# Editing a minibinder against a PA2169 family four-helix bundle

A methionine on a helical face, surrounded by other hydrophobic side chains, marked the centre of the site. The target was a PA2169 family four-helix-bundle protein from Erysipelotrichaceae, possibly a single domain of it, and the binder was a 94-residue minibinder. All structures and binding effects described here were computed, not measured, and may be mistaken.

Target sequence: MSECAKALNQLLKGTHMGATLFEDLEVKVKDEKLKQLIDDCLKRLRKHEELLSHHVEQMQEAPSEDGGFFGAISELGAMMRQAVLDDEQDLVQECMKYMESAIKALNQFEQKQLIMEPMVQRSLYYMRDDYMIIYHSFHQYALLHAN

Starting binder: GEEEKFENLLFAVNFIGEMLESLAANLDPDKLDKLNAVVVKFIEWVAKQAAGLSPEKKREVYEALKAAVERYADQVGASPEARRKFDEALAKIV

Predicted structure:
């Protein structure tokens, strides 16, 4: 597998885990406004999965799947969160931490300075813009609902 | 194949390790036993997934997971009993 396809698949794995995180958080959230923000975020992450999978396929490589292996990890992660997280502020902080991690992963990818098709580069810019917008939405929610 | 499973398992160890660091940062002491129990379940799940890997890959998974678990245990001040349970579960990998 080419270095670019490997790196895109690492981003794809992180996106799969993000989608499972937000599915878990959506079930746990009681506030309808936060639930809607999480749902909007999940829809964007599913689009990111499609874009990354498409680019990996265009490189004639197999995209990383989100099958039963990652489902089991999602369940374990959900159990860990269920054990320790209590309120809407805890939940929104988890959302923000994921967005920070997603942006960090894109920065690390960019530092590799890989040669890529312009369409791949445009997709990564769109994903970064989405992460920043989503992070801002969660941050505004956290500020408005502080105490 | 085996290589993809190994890479996915290492990815999972790193992902869960970071989640544990985040959860441990503000952990209510009353919830420590509950979180420790799930950590044991995670270690046992990793051991089950690693069963078909070569001895060399099992060792790499073991070392990565052991490092993440020890960081967690140090961060939360895990008891000798909890550390013993982690070590027993980790031993199943190799």
């Amino acid at each position: 597998m080419s270095e670019c396809a490997k790196a895109l698949n690492q981003l794809l794995k992180g996106t799969h885990m993000g989608a499972t995180l937000f599915e878990d958080l959506e079930v746990k959230v009681k506030d309808e406004k936060l639930k809607q923000l999480i749902d909007d975020c999940l829809k964007r992450l599913r689009k990111h999965e499609e874009l990354l999978s498409h680019h990996v396929e265009q490189m004639q490589e197999a995209p990383s799947e989100d099958g039963g292996f990652f489902g089991a990890i999602s369940e374990l992660g959900a159990m860990m969160r269920q054990a320790v997280l209590d309120d809407e502020q805890d939940l929104v902080q988890e959302c923000m931490k994921y967005m920070e991690s997603a942006i960090k992963a894109l920065n690390q990818f960019e530092q590799k300075q890989l040669i890529m098709e312009p369409m791949v580069q445009r997709s990564l810019y769109y994903m970064r813009d989405d992460y920043m917008i989503i992070y801002h939405s969660f941050h505004q929610y956290a500020l408005l609902h502080a105490n | 194949g085996e290589e993809e499973k190994f890479e996915n398992l290492l990815f999972a160890v790193n992902f869960i390790g970071e989640m544990l660091e985040s959860l441990a940062a503000n952990l209510d002491p009353d919830k420590l036993d509950k979180l420790n129990a799930v950590v044991v379940k995670f270690i046992e799940w990793v051991a089950k997934q690693a069963a078909g890997l070569s001895p060399e890959k099992k060792r790499e998974v073991y070392e990565a997971l052991k490092a993440a678990v020890e960081r967690y245990a140090d961060q939360v001040g895990a008891s000798p009993e909890a550390r013993r349970k982690f070590d027993e579960a980790l031993a199943k990998i190799v």

Binder helices 1 and 2 initially covered that methionine, target M80, and a nonpolar stretch running from target F69 to L85. Each variant was compared with the reference, the best design up to that point. Edits always refer to the binder.

## I16E+K41M

I16E+K41M gave a better predicted binder and became the reference. On helix 1, I16 had packed against target I73 and M80; glutamate kept I73 and formed a salt bridge with target R81. On helix 2, methionine lay against target M79, as lysine had. Binder E18 also gained a salt bridge to target K104. The new charge pairs may have helped, although neither edit was isolated.

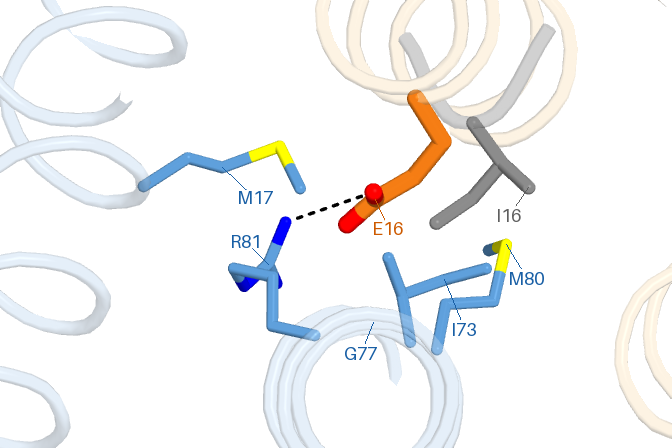
I16E near target I73, M80 and R81, with the old side chain gray, the new one orange and target residues blue. These views use one predicted model apiece and draw its polar contacts as dashes; some don't hold up in repeat predictions, and the text doesn't count them.

## E7D+M19E+Q49E

With E7D+M19E+Q49E the modelled interaction grew stronger, and all three edits were kept. M19, on helix 1, had rested on target E94, K97 and Y98. E19 took over the salt bridge to target R81 from binder E16, apparently a worthwhile pairing despite the like charge of target E94 nearby. Binder position 7 still only grazed target K13, while position 49 loosened its contact with target F69.

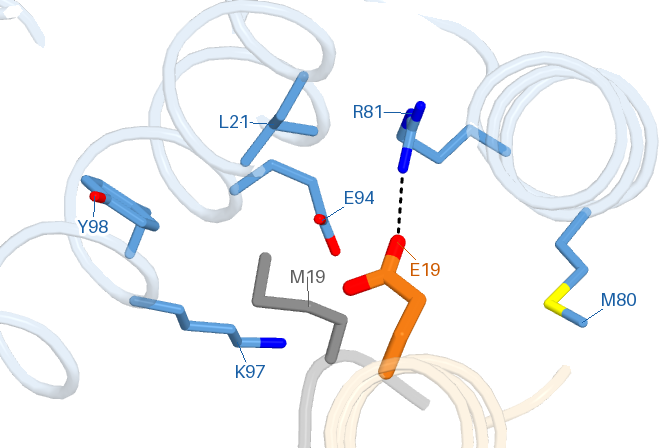
M19E among target R81, E94, K97 and Y98.

## E16W+M41F

E16W+M41F was a poorer predicted binder. Tryptophan exchanged position 16's contact with target I73 for one with M80, and phenylalanine reached target L76 as well as M79. Binder F42 lost target M80, suggesting that the added rings disturbed existing packing.

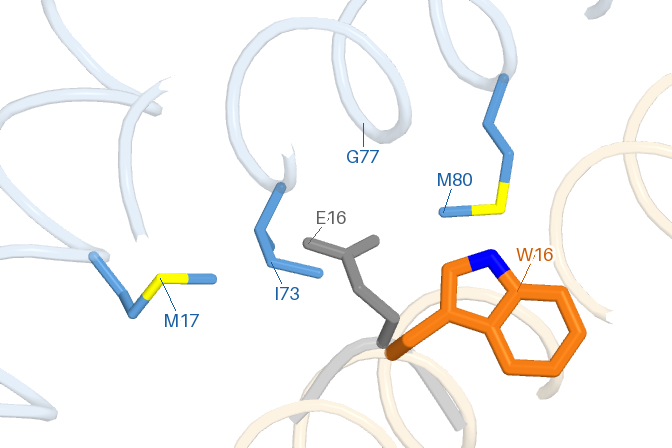
E16W beside target I73, G77 and M80.

## N8V+E19S

The modelled interaction became much weaker with N8V+E19S. On helix 1, valine retained N8's packing against target F69 and F70 but could not hydrogen-bond to target K13. Serine reduced E19's salt bridge with target R81 to a hydrogen bond. Either polar loss could have mattered, even though binder E16 paired with that arginine again.

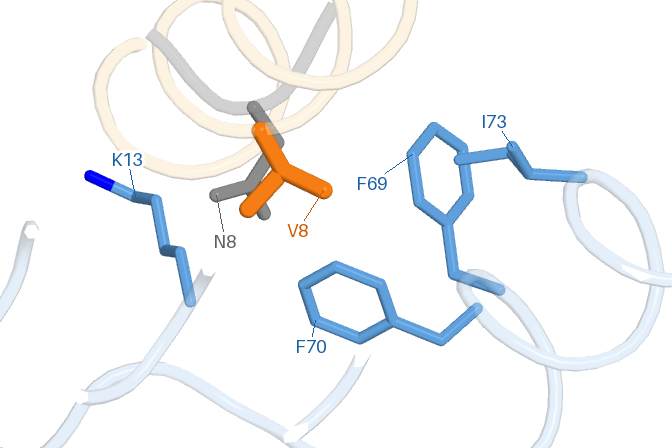
N8V next to target K13, F69 and F70.

## N8L+F42I

N8L+F42I also made a far poorer predicted binder. Leucine touched target K13, F69 and F70, again without asparagine's hydrogen bond. On helix 2, isoleucine kept F42's contact with target M80 but traded I73 for L76. The missing bond was a plausible cause, as was the loss of the broad ring.

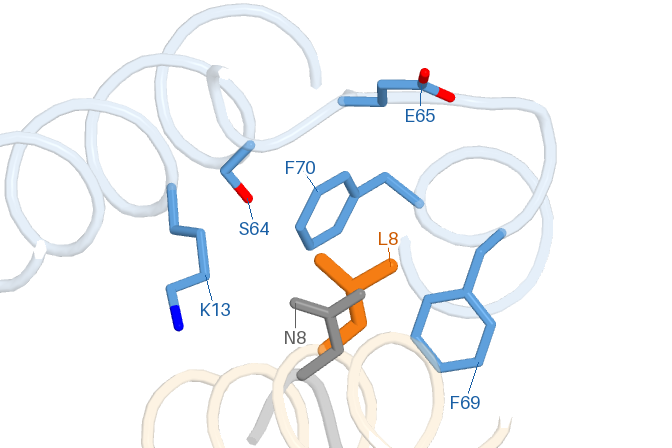
N8L near target K13, F69 and F70.

## F11W+K34G+M41K

F11W+K34G+M41K greatly weakened the modelled interaction. F11, on helix 1, had covered target K13, G14 and M17, whereas the larger tryptophan lay on F70 and I73, and binder N8 lost its hydrogen bond. K41 scarcely reached target M79. Position 34 remained marginal to target A83, though glycine may have destabilized helix 2.

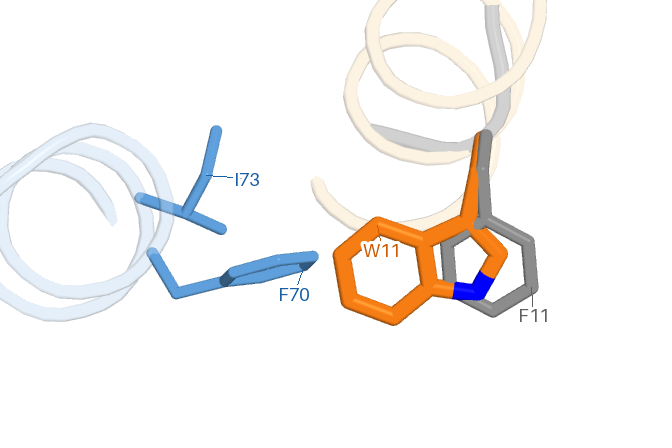
F11W with target F70 and I73, the old binder laid onto the new pose.

## E4D+L23I

Predicted binding fell sharply with E4D+L23I. The shorter aspartate lost E4's faint contact with target E65. Late in helix 1, L23 had touched target M80, V84 and L85, but isoleucine missed L85. Branching nearer the backbone may have suited this patch less well, though such small contact changes did not clearly explain so large a drop.

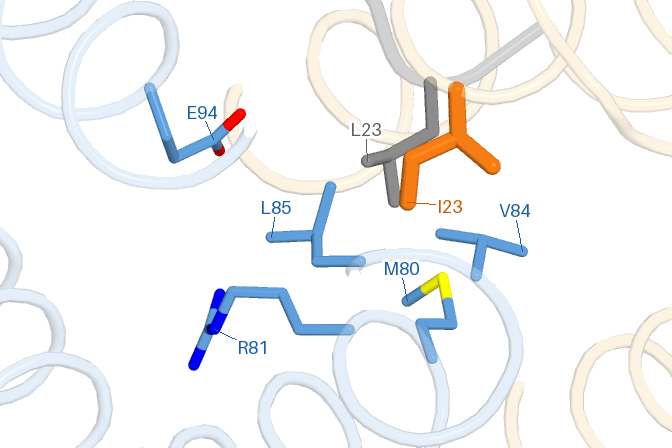
L23I facing target M80, V84 and L85.

## F15N+E49D

F15N+E49D yielded a much poorer predicted binder. F15, on helix 1, had packed on target M17; the small, polar asparagine found no steady partner. Binder F11 lost target K13 and G14, and binder N8 lost its hydrogen bond, suggesting that this part of the helix had loosened. D49 packed against target F69, which glutamate had only brushed.

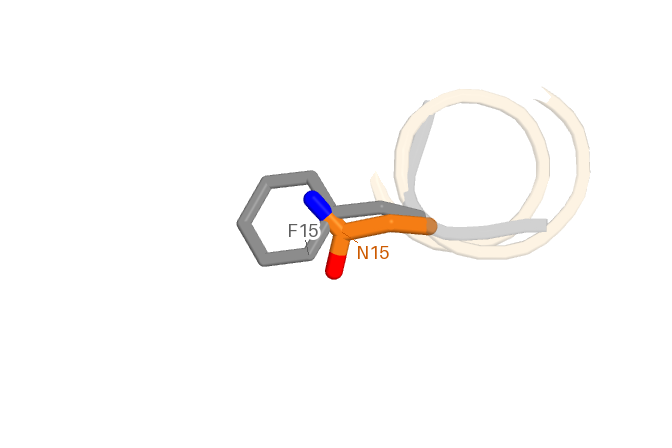
F15N, with the old binder laid onto the new pose and no target residue close enough to draw.

## L9I+V38I

L9I+V38I strengthened the modelled interaction and was carried forward. Position 9, on helix 1, stayed on target F69, and position 38, on helix 2, stayed on target M79 and M80. Binder E49 settled against target F69. The extra carbon at 38 may have filled space beside the methionines, but the unchanged partners left the cause uncertain.

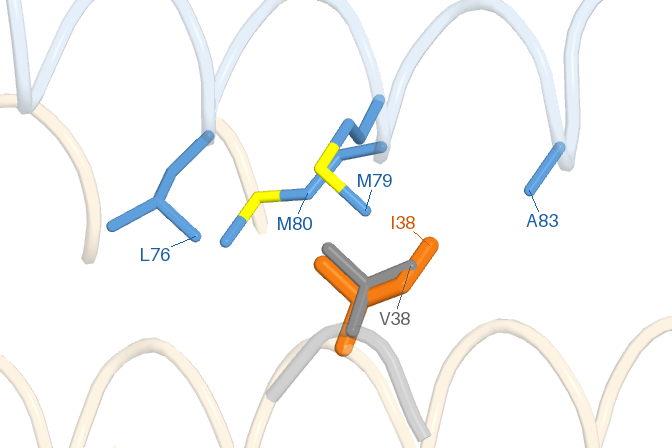
V38I beside target M79 and M80.

## F11K+E16Q+F42H

F11K+E16Q+F42H was a far poorer predicted binder, and no reliable binding arrangement emerged. In the reference, F11 had covered target K13, G14 and M17, E16 had touched I73, and F42 had spanned I73, L76 and M80. Replacing both phenylalanines with polar residues probably removed important hydrophobic packing.

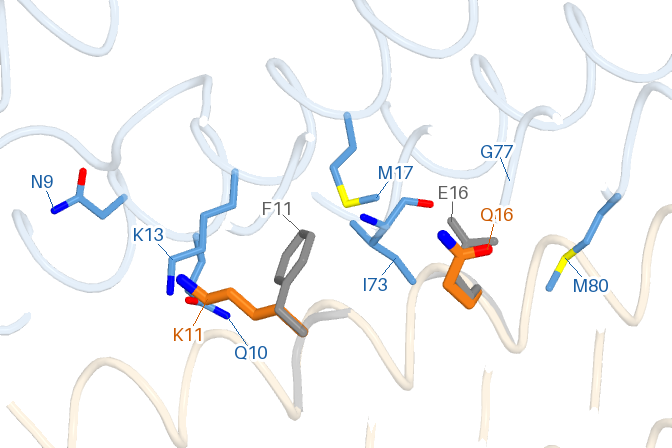
E16Q and F11K near target K13, M17 and I73, the variant laid onto the earlier design's pose.

## F15M+L27I

The modelled interaction weakened with F15M+L27I. Methionine still met target M17, and isoleucine, in the loop after helix 1, still met target V84. The contacts offered no clear explanation, although a flexible chain might have supported the interface less well than a ring.

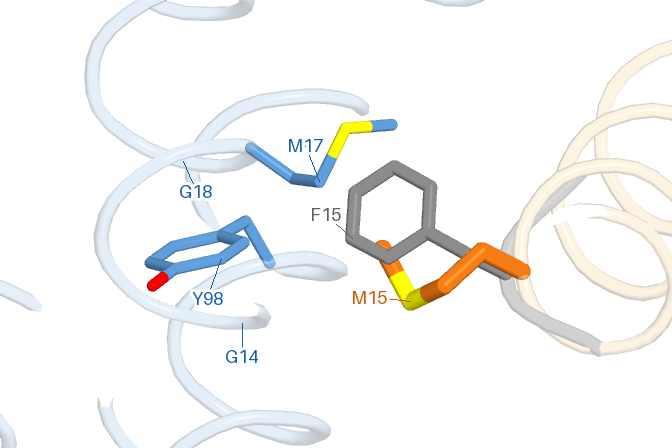
F15M near target M17 and Y98.

## I9M+F15I

I9M+F15I produced a much poorer predicted binder that could not be placed with confidence. I9 had packed on target F69 and F15 on target M17. Both replacements were hydrophobic, so shape presumably mattered at one or both positions.

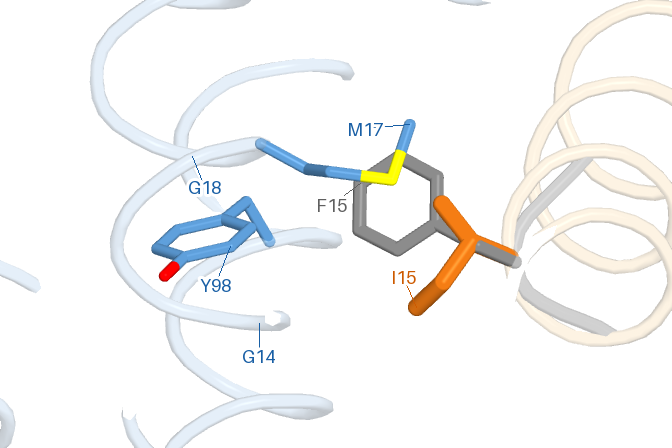
F15I near target M17 and Y98, the variant laid onto the earlier design's pose.

## M41K+W45V+R84A

M41K+W45V+R84A was a better predicted binder and became the reference. On helix 2, W45 had touched target F69, A72, I73 and L76; valine kept F69 and L76. Binder A12 gained target I73, so removing bulk may have let helix 1 sit closer. The restored K41 retained target L76 but not M79. Binder position 84, on helix 4, had no steady target contact before or after.

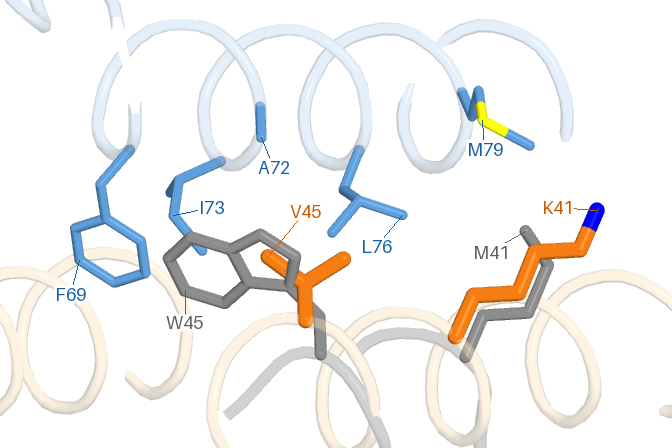
W45V and M41K along target F69, L76 and M79.

## F42Q+E49Q

F42Q+E49Q left the modelled interaction far weaker, with no dependable placement on the target. F42 had covered target I73, L76 and M80, and E49 had touched target F69. Putting a polar amide against that hydrophobic cluster seemed the likelier cause, in keeping with the earlier variant containing F42H.

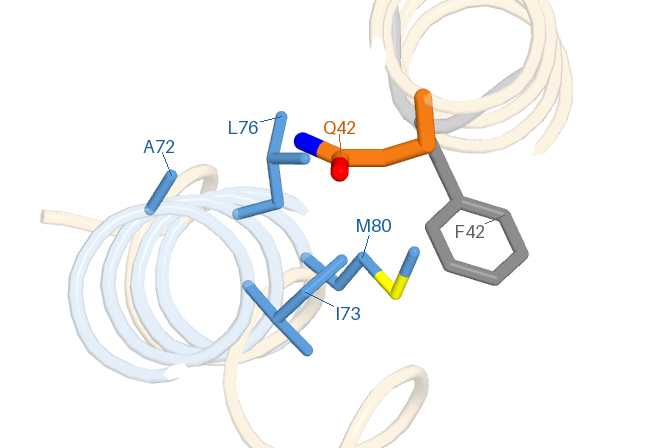
F42Q near target I73, L76 and M80, the variant laid onto the earlier design's pose.

## F11I+V45S

A much poorer predicted binder resulted from F11I+V45S. F11 had lain against target K13, G14 and F70, while isoleucine touched K13 and M17. Serine gave up V45's contacts with target F69 and L76 for A72, and binder A12 lost target F69 and I73. New salt bridges elsewhere apparently could not offset the disrupted packing.

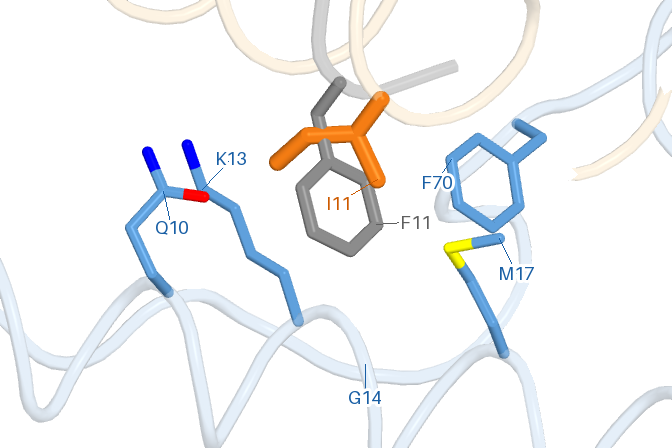
F11I near target K13, G14, M17 and F70.

## F11L+F15Y

With F11L+F15Y, the modelled interaction weakened greatly. Leucine kept target K13 and F70 and added M17, but lost G14, whose lack of a side chain may favor a flat ring. Tyrosine retained F15's contact with target M17 but lost Y98, perhaps because its hydroxyl was hard to accommodate.

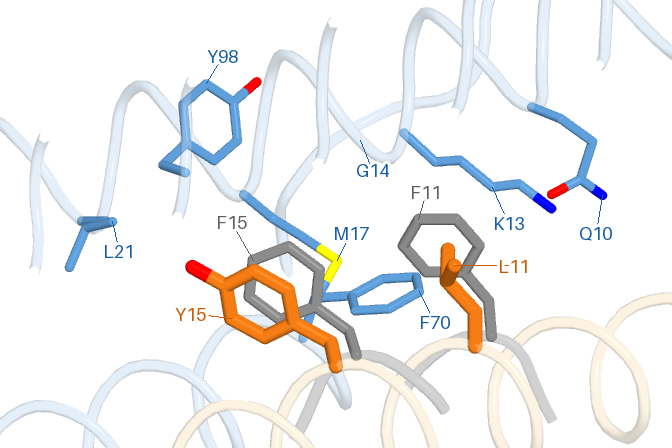
F11L and F15Y around target G14, M17, F70 and Y98.

## F11Y+A12L+E19V

F11Y+A12L+E19V proved a far poorer predicted binder. Tyrosine hydrogen-bonded to the backbone of target G14 but left F70. On helix 1, leucine added target M17 and F70 to A12's partners, F69 and I73, while binder V45 lost target F69, hinting at crowding. Valine could only pack against target R81, where E19 had formed a salt bridge.

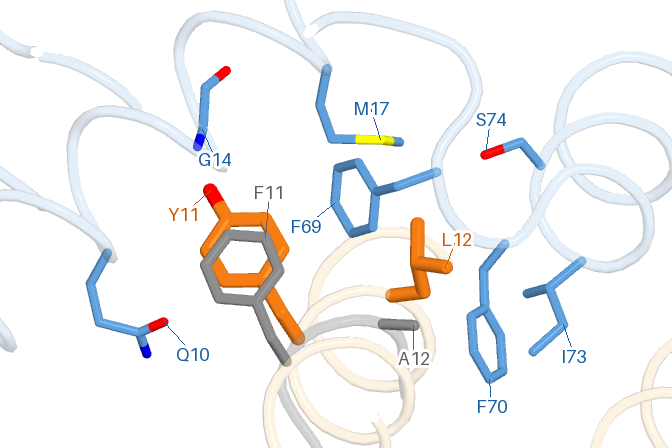
F11Y and A12L among target G14, M17, F69, F70 and I73.

## N8F+E19H

N8F+E19H made the modelled interaction much weaker. Phenylalanine spread over target K13, S64, F69 and F70 but lacked N8's hydrogen bond. Histidine hydrogen-bonded to target E94 in place of E19's salt bridge to R81. Broader packing again seemed a poor substitute for these polar pairings.

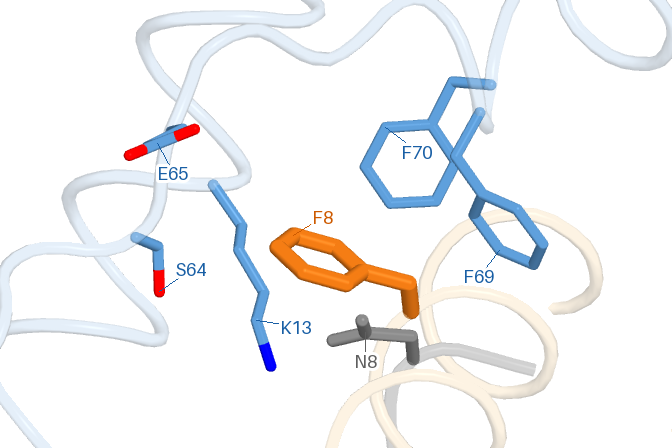
N8F beside target K13, S64, F69 and F70.

## The resulting design

The best design was the M41K+W45V+R84A variant, which differed from the start by E7D+L9I+I16E+M19E+V38I+W45V+Q49E+R84A. It was a far better predicted binder than the starting design, with a confidently modelled interface.

Final binder: GEEEKFDNILFAVNFEGEELESLAANLDPDKLDKLNAIVVKFIEVVAKEAAGLSPEKKREVYEALKAAVERYADQVGASPEARAKFDEALAKIV

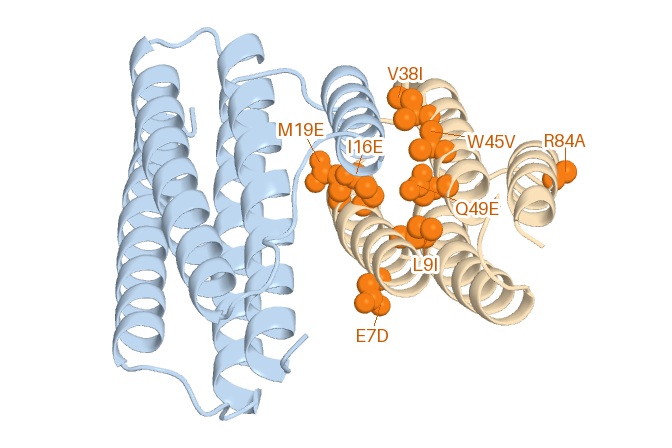
The final complex, with the target pale blue, the binder pale orange and side chains that differ from the start as orange spheres.

## What the target wants from a binder

The predictions favored a hydrophobic core with well-placed polar partners at its edges, although combined edits made each positional preference an inference. On binder helix 1, they favored phenylalanine at 11 against target K13, G14 and F70, and at 15 against target M17 and Y98. Isoleucine at 9 and a small alanine at 12 suited target F69, and leucine at 23 reached target M80, V84 and L85. On helix 2, F42 spanned target I73, L76 and M80, I38 met the target's adjacent methionines, and a compact hydrophobic residue sufficed at 45.

At the edges, the predictions favored binder N8 for its hydrogen bond to target K13 and E19 for its salt bridge to target R81. Binder K31 paired with target D86, and binder L20 and L35 packed on target M80, but these positions were never varied.

The predictions argued against replacing binder N8, E19 or the phenylalanines at 11, 15 and 42, even with similar residues. They also disfavored variants with added bulk at 12 or 16, isoleucine at 23 or serine at 45. Touching more of the target did not by itself improve predicted binding.